Student: The target is a DUF427 domain-containing protein, with this sequence: MQAIWNDTVIAESDDTVVVEGNHYFPIDSIKKEYFEKTDMTSFCGWKGMANYYSVTVNGKTNKDCAWYYAEPNDAAMKIKDMVAFWNGVEVK

The starting binder is a nanobody: QLQLVESGGGLVQAGGSLRLSCTASGSLEAMGWFRQGPGKEREFVAVIDLMDGTTYYVDSVKGRFTISRDNAKNTLYLQMNSLKSEDTAVYYCAAYLRSSPPKDYWGKGTRVTVSS

Where do they meet?

Tutor: Every complex here is a model, and every binding outcome is predicted rather than measured. Target W46 lies against binder F44, V47, Y56 and Y96, while target E20 sits among binder E29, A30, D49 and M51. The binder's CDR3 loop runs along target S42 to G45 and reaches the target aromatics Y52, W67, Y69 and W86. Each variant is compared with the reference, the best design so far.

Student: Binder P101 rests against target Y52 and W86. What does P101I do?

Tutor: It ranks lower, so the start remains the reference. Isoleucine keeps both partners and adds target M40, so the contacts do not explain the loss.

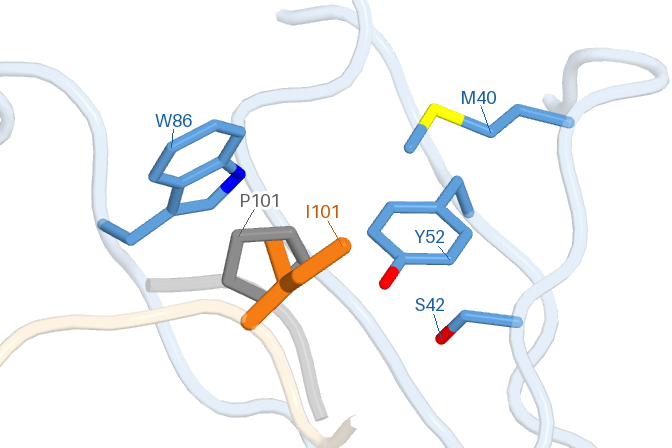
P101I beside target M40, S42, Y52 and W86, with the old side chain gray, the new one orange and target residues blue. Each close-up shows one of several predicted models, with close polar atoms joined by dashes; the text counts only contacts that most of the models share.

Student: And S99N? That serine only grazes target W86.

Tutor: The modelled interaction gets much stronger, and this variant becomes the reference. Asparagine makes equally little contact with W86. It may favor a useful loop shape, though the contacts offer no evidence for that.

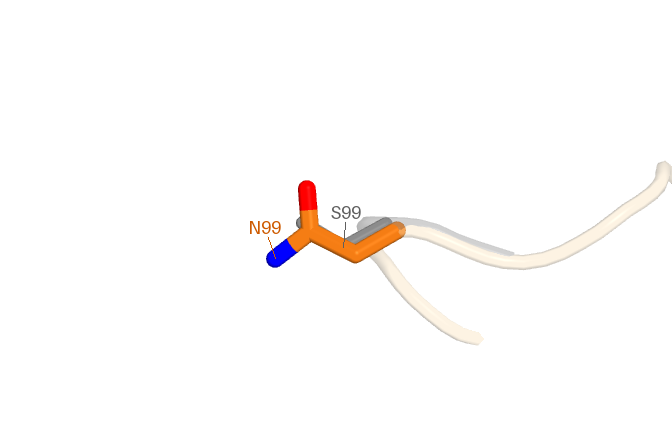
S99N, with no target residue near enough to be drawn.

Student: What about M51L+Y56I? Binder M51 lies against target E20 and G21, and binder Y56 now meets target A75.

Tutor: That is a large predicted loss. Binder I56 touches target W46 and A75, but L51 hardly reaches the methionine's partners. Branched leucine may lack the reach, although either edit could be responsible.

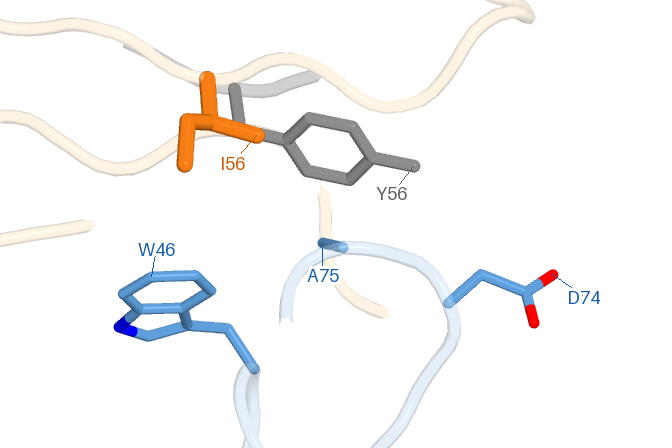
Y56I near target W46, D74 and A75.

Student: Binder E29 hydrogen-bonds to target N22 and presses against target E20, another negative charge. How does E29Y fare?

Tutor: It ranks far lower. Tyrosine still touches E20 and removes the charge conflict, but the N22 bond goes. Binder Y96 also loses target W46, and binder P102 loses target Y69, suggesting that the bulky ring shifts the wider interface.

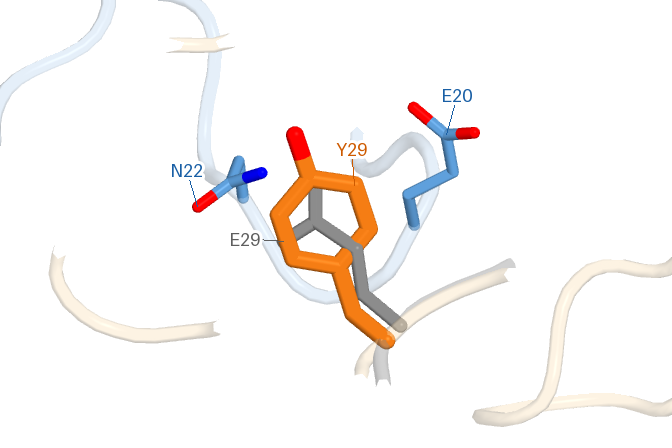
E29Y beside target E20 and N22.

Student: Take V47Y+P101Y. The valine touches target W46, and the proline now touches target M40, Y52 and W86.

Tutor: The pair is predicted to destabilize the complex greatly. The binder has no reliable placement, so its new contacts are unknown. Either added ring might overcrowd the site.

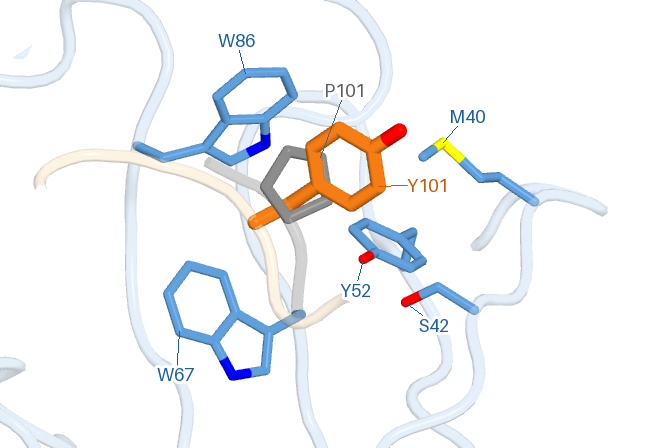
P101Y among target M40, S42, Y52, W67 and W86.

Student: Binder Y96 sits against target C44 and W46. What happens with Y96R?

Tutor: The modelled interaction gets weaker. Arginine keeps C44 and forms a salt bridge with target E20, but loses W46 and approaches the positive target K47. The new charge pair apparently cannot repay that repulsion and the lost aromatic packing.

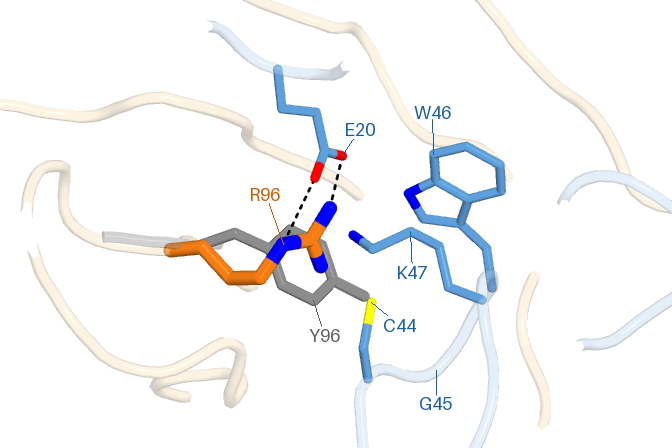
Y96R with target E20, C44, G45, W46 and K47.

Student: How about S100T, where serine just brushes target W67 and W86?

Tutor: It is predicted to be deleterious. Threonine retains only a faint contact with W86. Its extra methyl group may fit this part of the loop poorly.

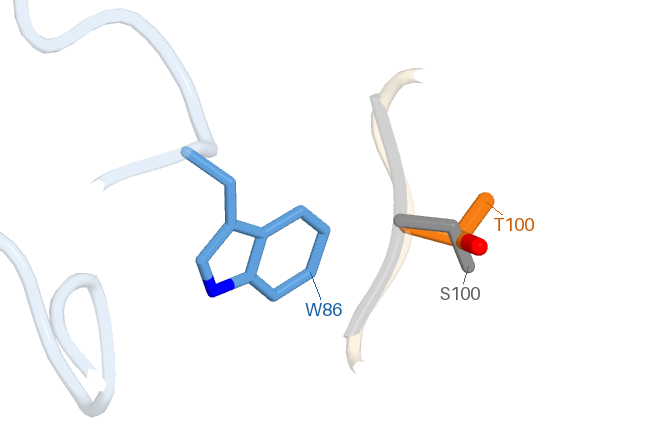
S100T next to target W86.

Student: And S100V, replacing the same lightly touching serine?

Tutor: This also ranks lower, and again only the glancing contact with target W86 survives. Valine and threonine both branch at the beta carbon, and threonine keeps a hydroxyl, so shape seems a likelier cause than polarity.

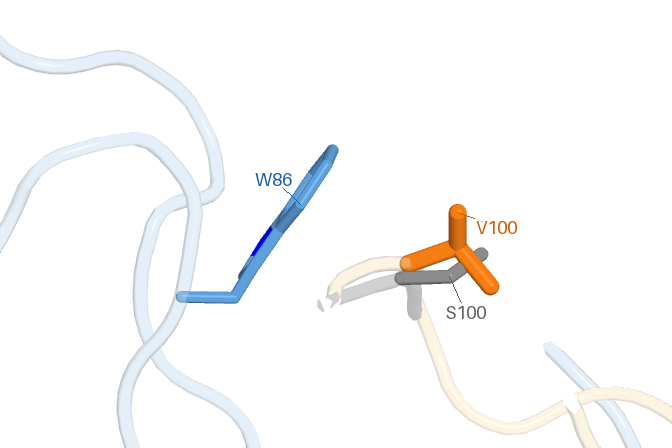
S100V next to target W86.

Student: Consider Y96M+P102E. The tyrosine touches target C44 and W46. The proline lies against target W67 and Y69, and its backbone hydrogen-bonds to target S42.

Tutor: The predicted loss is large, and no trustworthy arrangement emerges. Both edits replace rings with flexible chains, and one puts a charge near aromatic surface. Either could disrupt the fit.

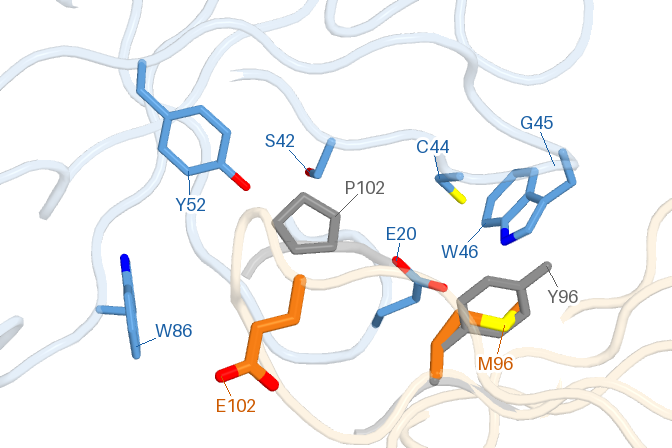
Y96M+P102E laid onto the reference's pose, near target S42, C44, W46, Y52 and W86.

Student: What does P101I do with N99 in place? Here the proline touches target M40, Y52 and W86.

Tutor: Now it is predicted to be beneficial, and the reference becomes S99N+P101I. Isoleucine keeps those hydrophobic partners, while binder D104 loses its backbone hydrogen bond with target F43. The contacts do not explain the reversal, but the backgrounds differ only at binder position 99, so these loop positions may be coupled.

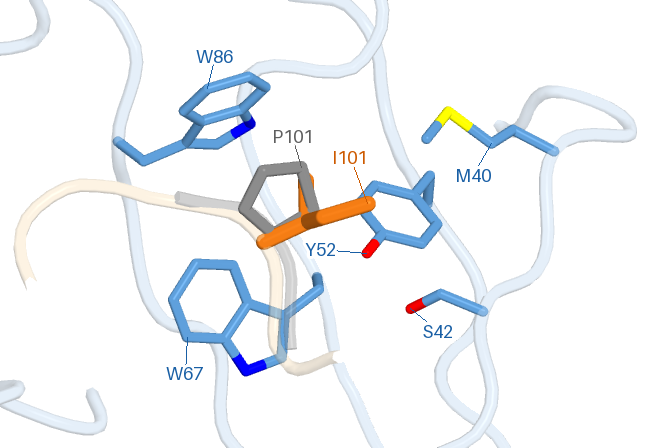
P101I among target M40, S42, Y52, W67 and W86.

Student: What of E29R+N99I? The glutamate touches target E20 and bonds to target N22, while the asparagine skims target W86.

Tutor: It ranks far lower, with the binder's position left uncertain. Arginine might seem a natural partner for E20, but its bulk, the removal of binder N99, or both could outweigh any attraction.

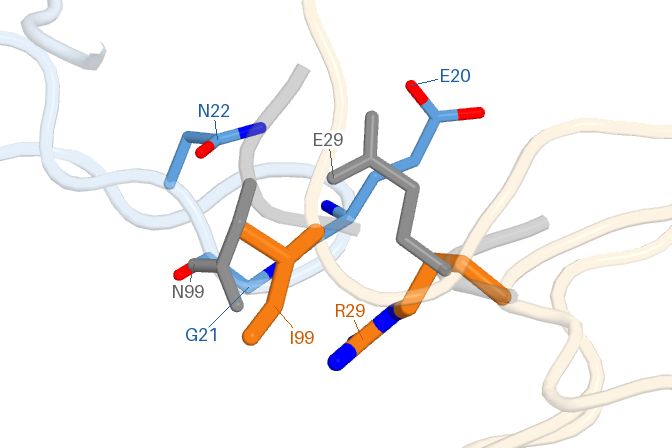
E29R+N99I with target E20, G21 and N22.

Student: Binder D104 touches target C44 and hydrogen-bonds to the backbone of target G45. What follows from D104G?

Tutor: A predicted loss. Both contacts vanish, though glycine forms a backbone hydrogen bond with target F43. Binder Y96 also gains a bond to the C44 backbone, and binder W106 meets F43. The aspartate's interactions seem to be worth more, or glycine may loosen the loop.

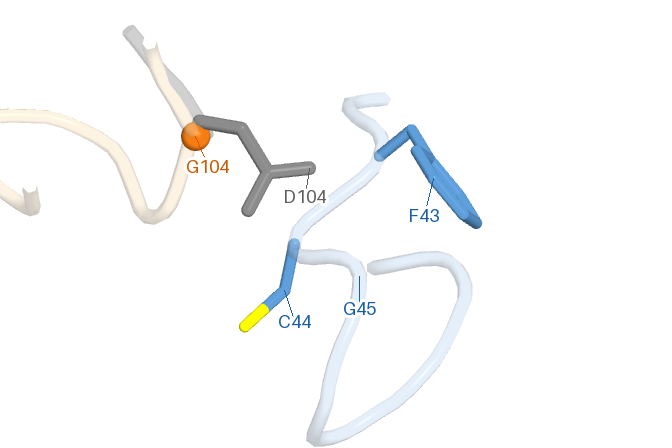
D104G beside target F43, C44 and G45.

Student: E29G+Y96A changes the glutamate at target E20 and N22, and the tyrosine at target C44 and W46. How does it compare?

Tutor: The modelled interaction gets much weaker. Glycine scarcely reaches E20, and alanine has no consistent target contact. Trimming both side chains probably removes too much packing, though their shares cannot be separated.

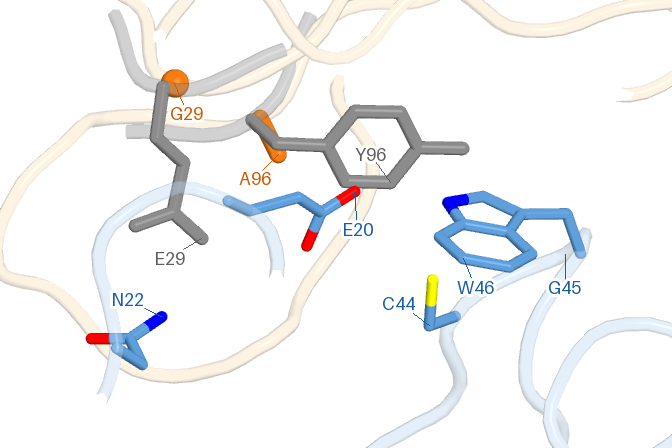
E29G+Y96A with target E20, N22, C44, G45 and W46.

Student: And D104L, at the aspartate that meets target C44 and G45?

Tutor: It is predicted to be strongly deleterious, and the binder cannot be placed with confidence. Leucine roughly resembles aspartate in shape, but its side chain cannot accept a hydrogen bond. Together with D104G, this suggests that the bond to G45 matters.

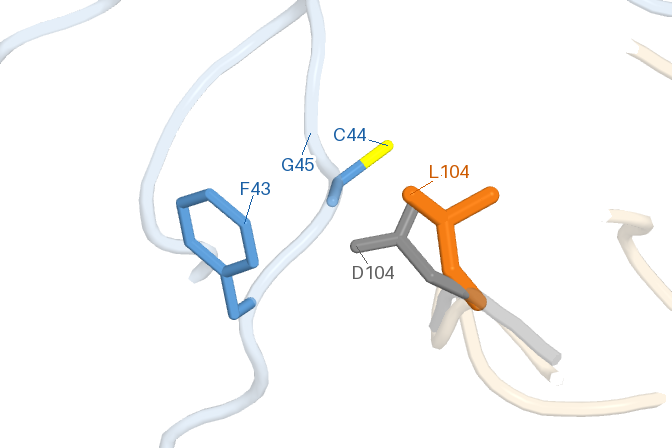
D104L beside target F43, C44 and G45.

Student: In Y96F+N99G, the old tyrosine lies against target C44 and W46, and the asparagine grazes target W86. What is the outcome?

Tutor: It ranks far lower. Phenylalanine keeps both partners and glycine still grazes W86, so the contacts leave this unexplained. Since S99N alone has a large effect, losing the asparagine is a plausible cause, but the tyrosine hydroxyl could matter too.

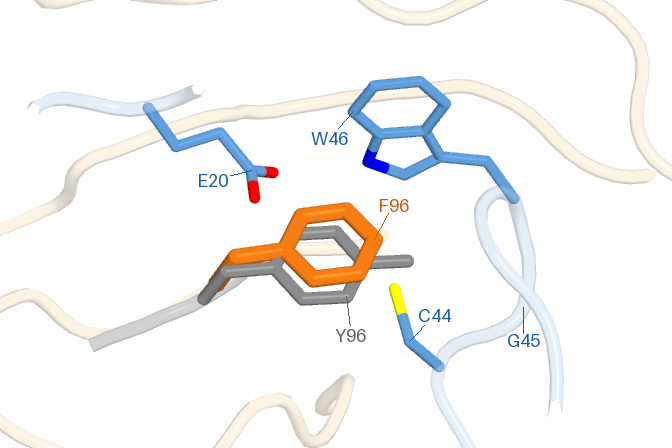
Y96F with target E20, C44, G45 and W46.

Student: What about V47Y+S100W? The valine meets target W46, and the serine lightly brushes target W67 and W86.

Tutor: That is predicted to destabilize the complex severely, leaving no dependable pose. Both variants containing V47Y fare badly, yet even modest enlargements of binder S100 rank lower, so crowding is possible at either position.

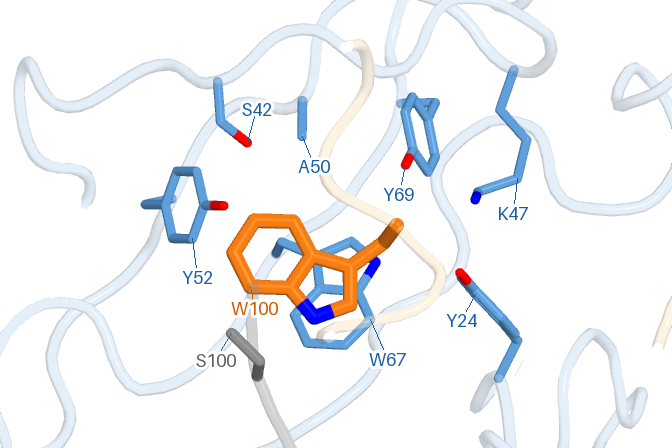
S100W laid onto the reference's pose, near target Y24, S42, K47, A50, Y52, W67 and Y69.

Student: How does E29H do, replacing the glutamate beside target E20 and N22?

Tutor: It brings a large predicted loss. Histidine touches E20 and hydrogen-bonds to its backbone, but gives up the N22 bond. As with tyrosine, a ring seems to fit poorly here, even with the charge conflict gone.

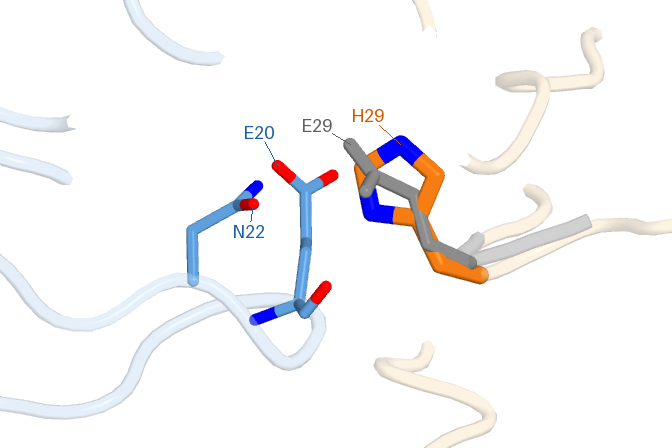
E29H beside target E20 and N22.

Student: And K103S+D104W? The lysine hardly contacts target F43, and the aspartate holds target C44 and G45.

Tutor: This variant ranks far lower, and its placement is too uncertain to read contacts from. That fits the other losses on replacing binder D104, although K103S may contribute.

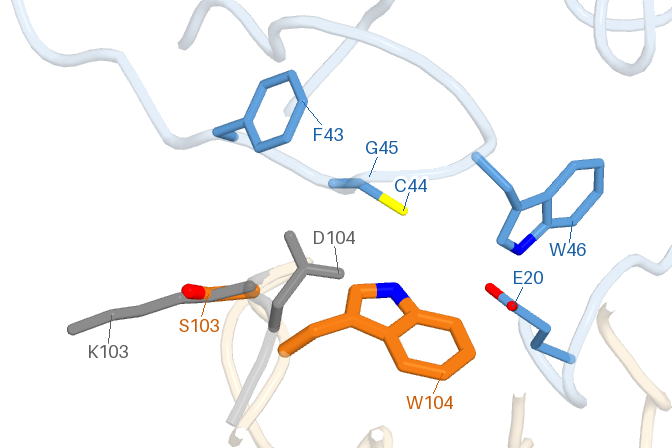
K103S+D104W with target E20, F43, C44, G45 and W46.

Student: What does E29S+Y56F do? The glutamate sits at target E20 and N22, and in this reference the tyrosine touches target W46.

Tutor: It is predicted to stabilize the complex and becomes the reference. Serine loses N22 but touches and hydrogen-bonds to E20, while phenylalanine settles against target D74 and A75. A small donor replacing a repelling charge is a plausible benefit, but neither edit appears alone, so the credit cannot be assigned.

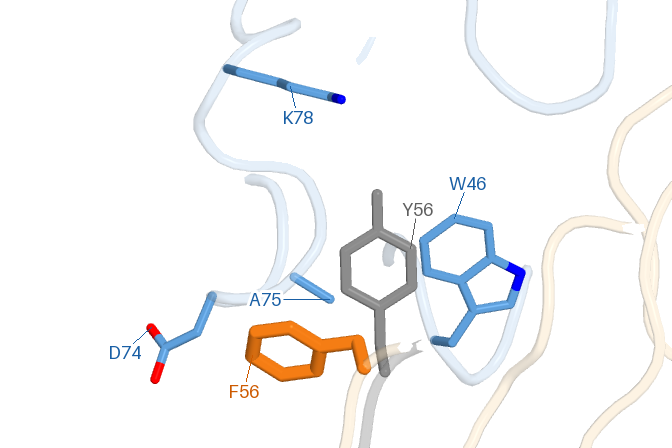
Y56F near target W46, D74, A75 and K78.

Student: Which design ranks highest overall?

Tutor: E29S+Y56F+S99N+P101I, which ranks far higher than the start and has a confidently predicted interface. Its sequence is: QLQLVESGGGLVQAGGSLRLSCTASGSLSAMGWFRQGPGKEREFVAVIDLMDGTTFYVDSVKGRFTISRDNAKNTLYLQMNSLKSEDTAVYYCAAYLRNSIPKDYWGKGTRVTVSS

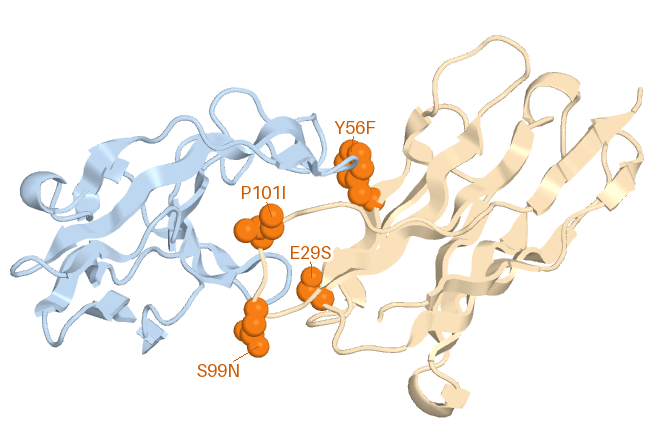
The whole final complex, with the target pale blue, the binder pale orange and side chains that differ from the start as orange spheres.

Student: So what does this target want from a binder?

Tutor: The predictions favor hydrophobic packing around target W46, supplied by binder F34, F44, V47 and Y96, with binder F56 nearby on target D74 and A75. Around target E20, they favor a small hydrogen-bond donor at binder position 29, at least alongside F56. Binder A30 and M51 pack there too, and D49 bonds to the target backbone.

In the binder's CDR3, they favor asparagine at 99 and serine at 100, although both make little contact. With N99 present, isoleucine at 101 suits target M40, Y52 and W86. Binder P102 covers target W67 and Y69 and bonds to target S42, while binder D104 supplies an acceptor for the backbone of target G45.

They disfavor rings at binder position 29, arginine at 96, beta branching at 100 and removal of the aspartate at 104. Tyrosine at 47 also looks unfavorable, though that evidence comes only from paired edits.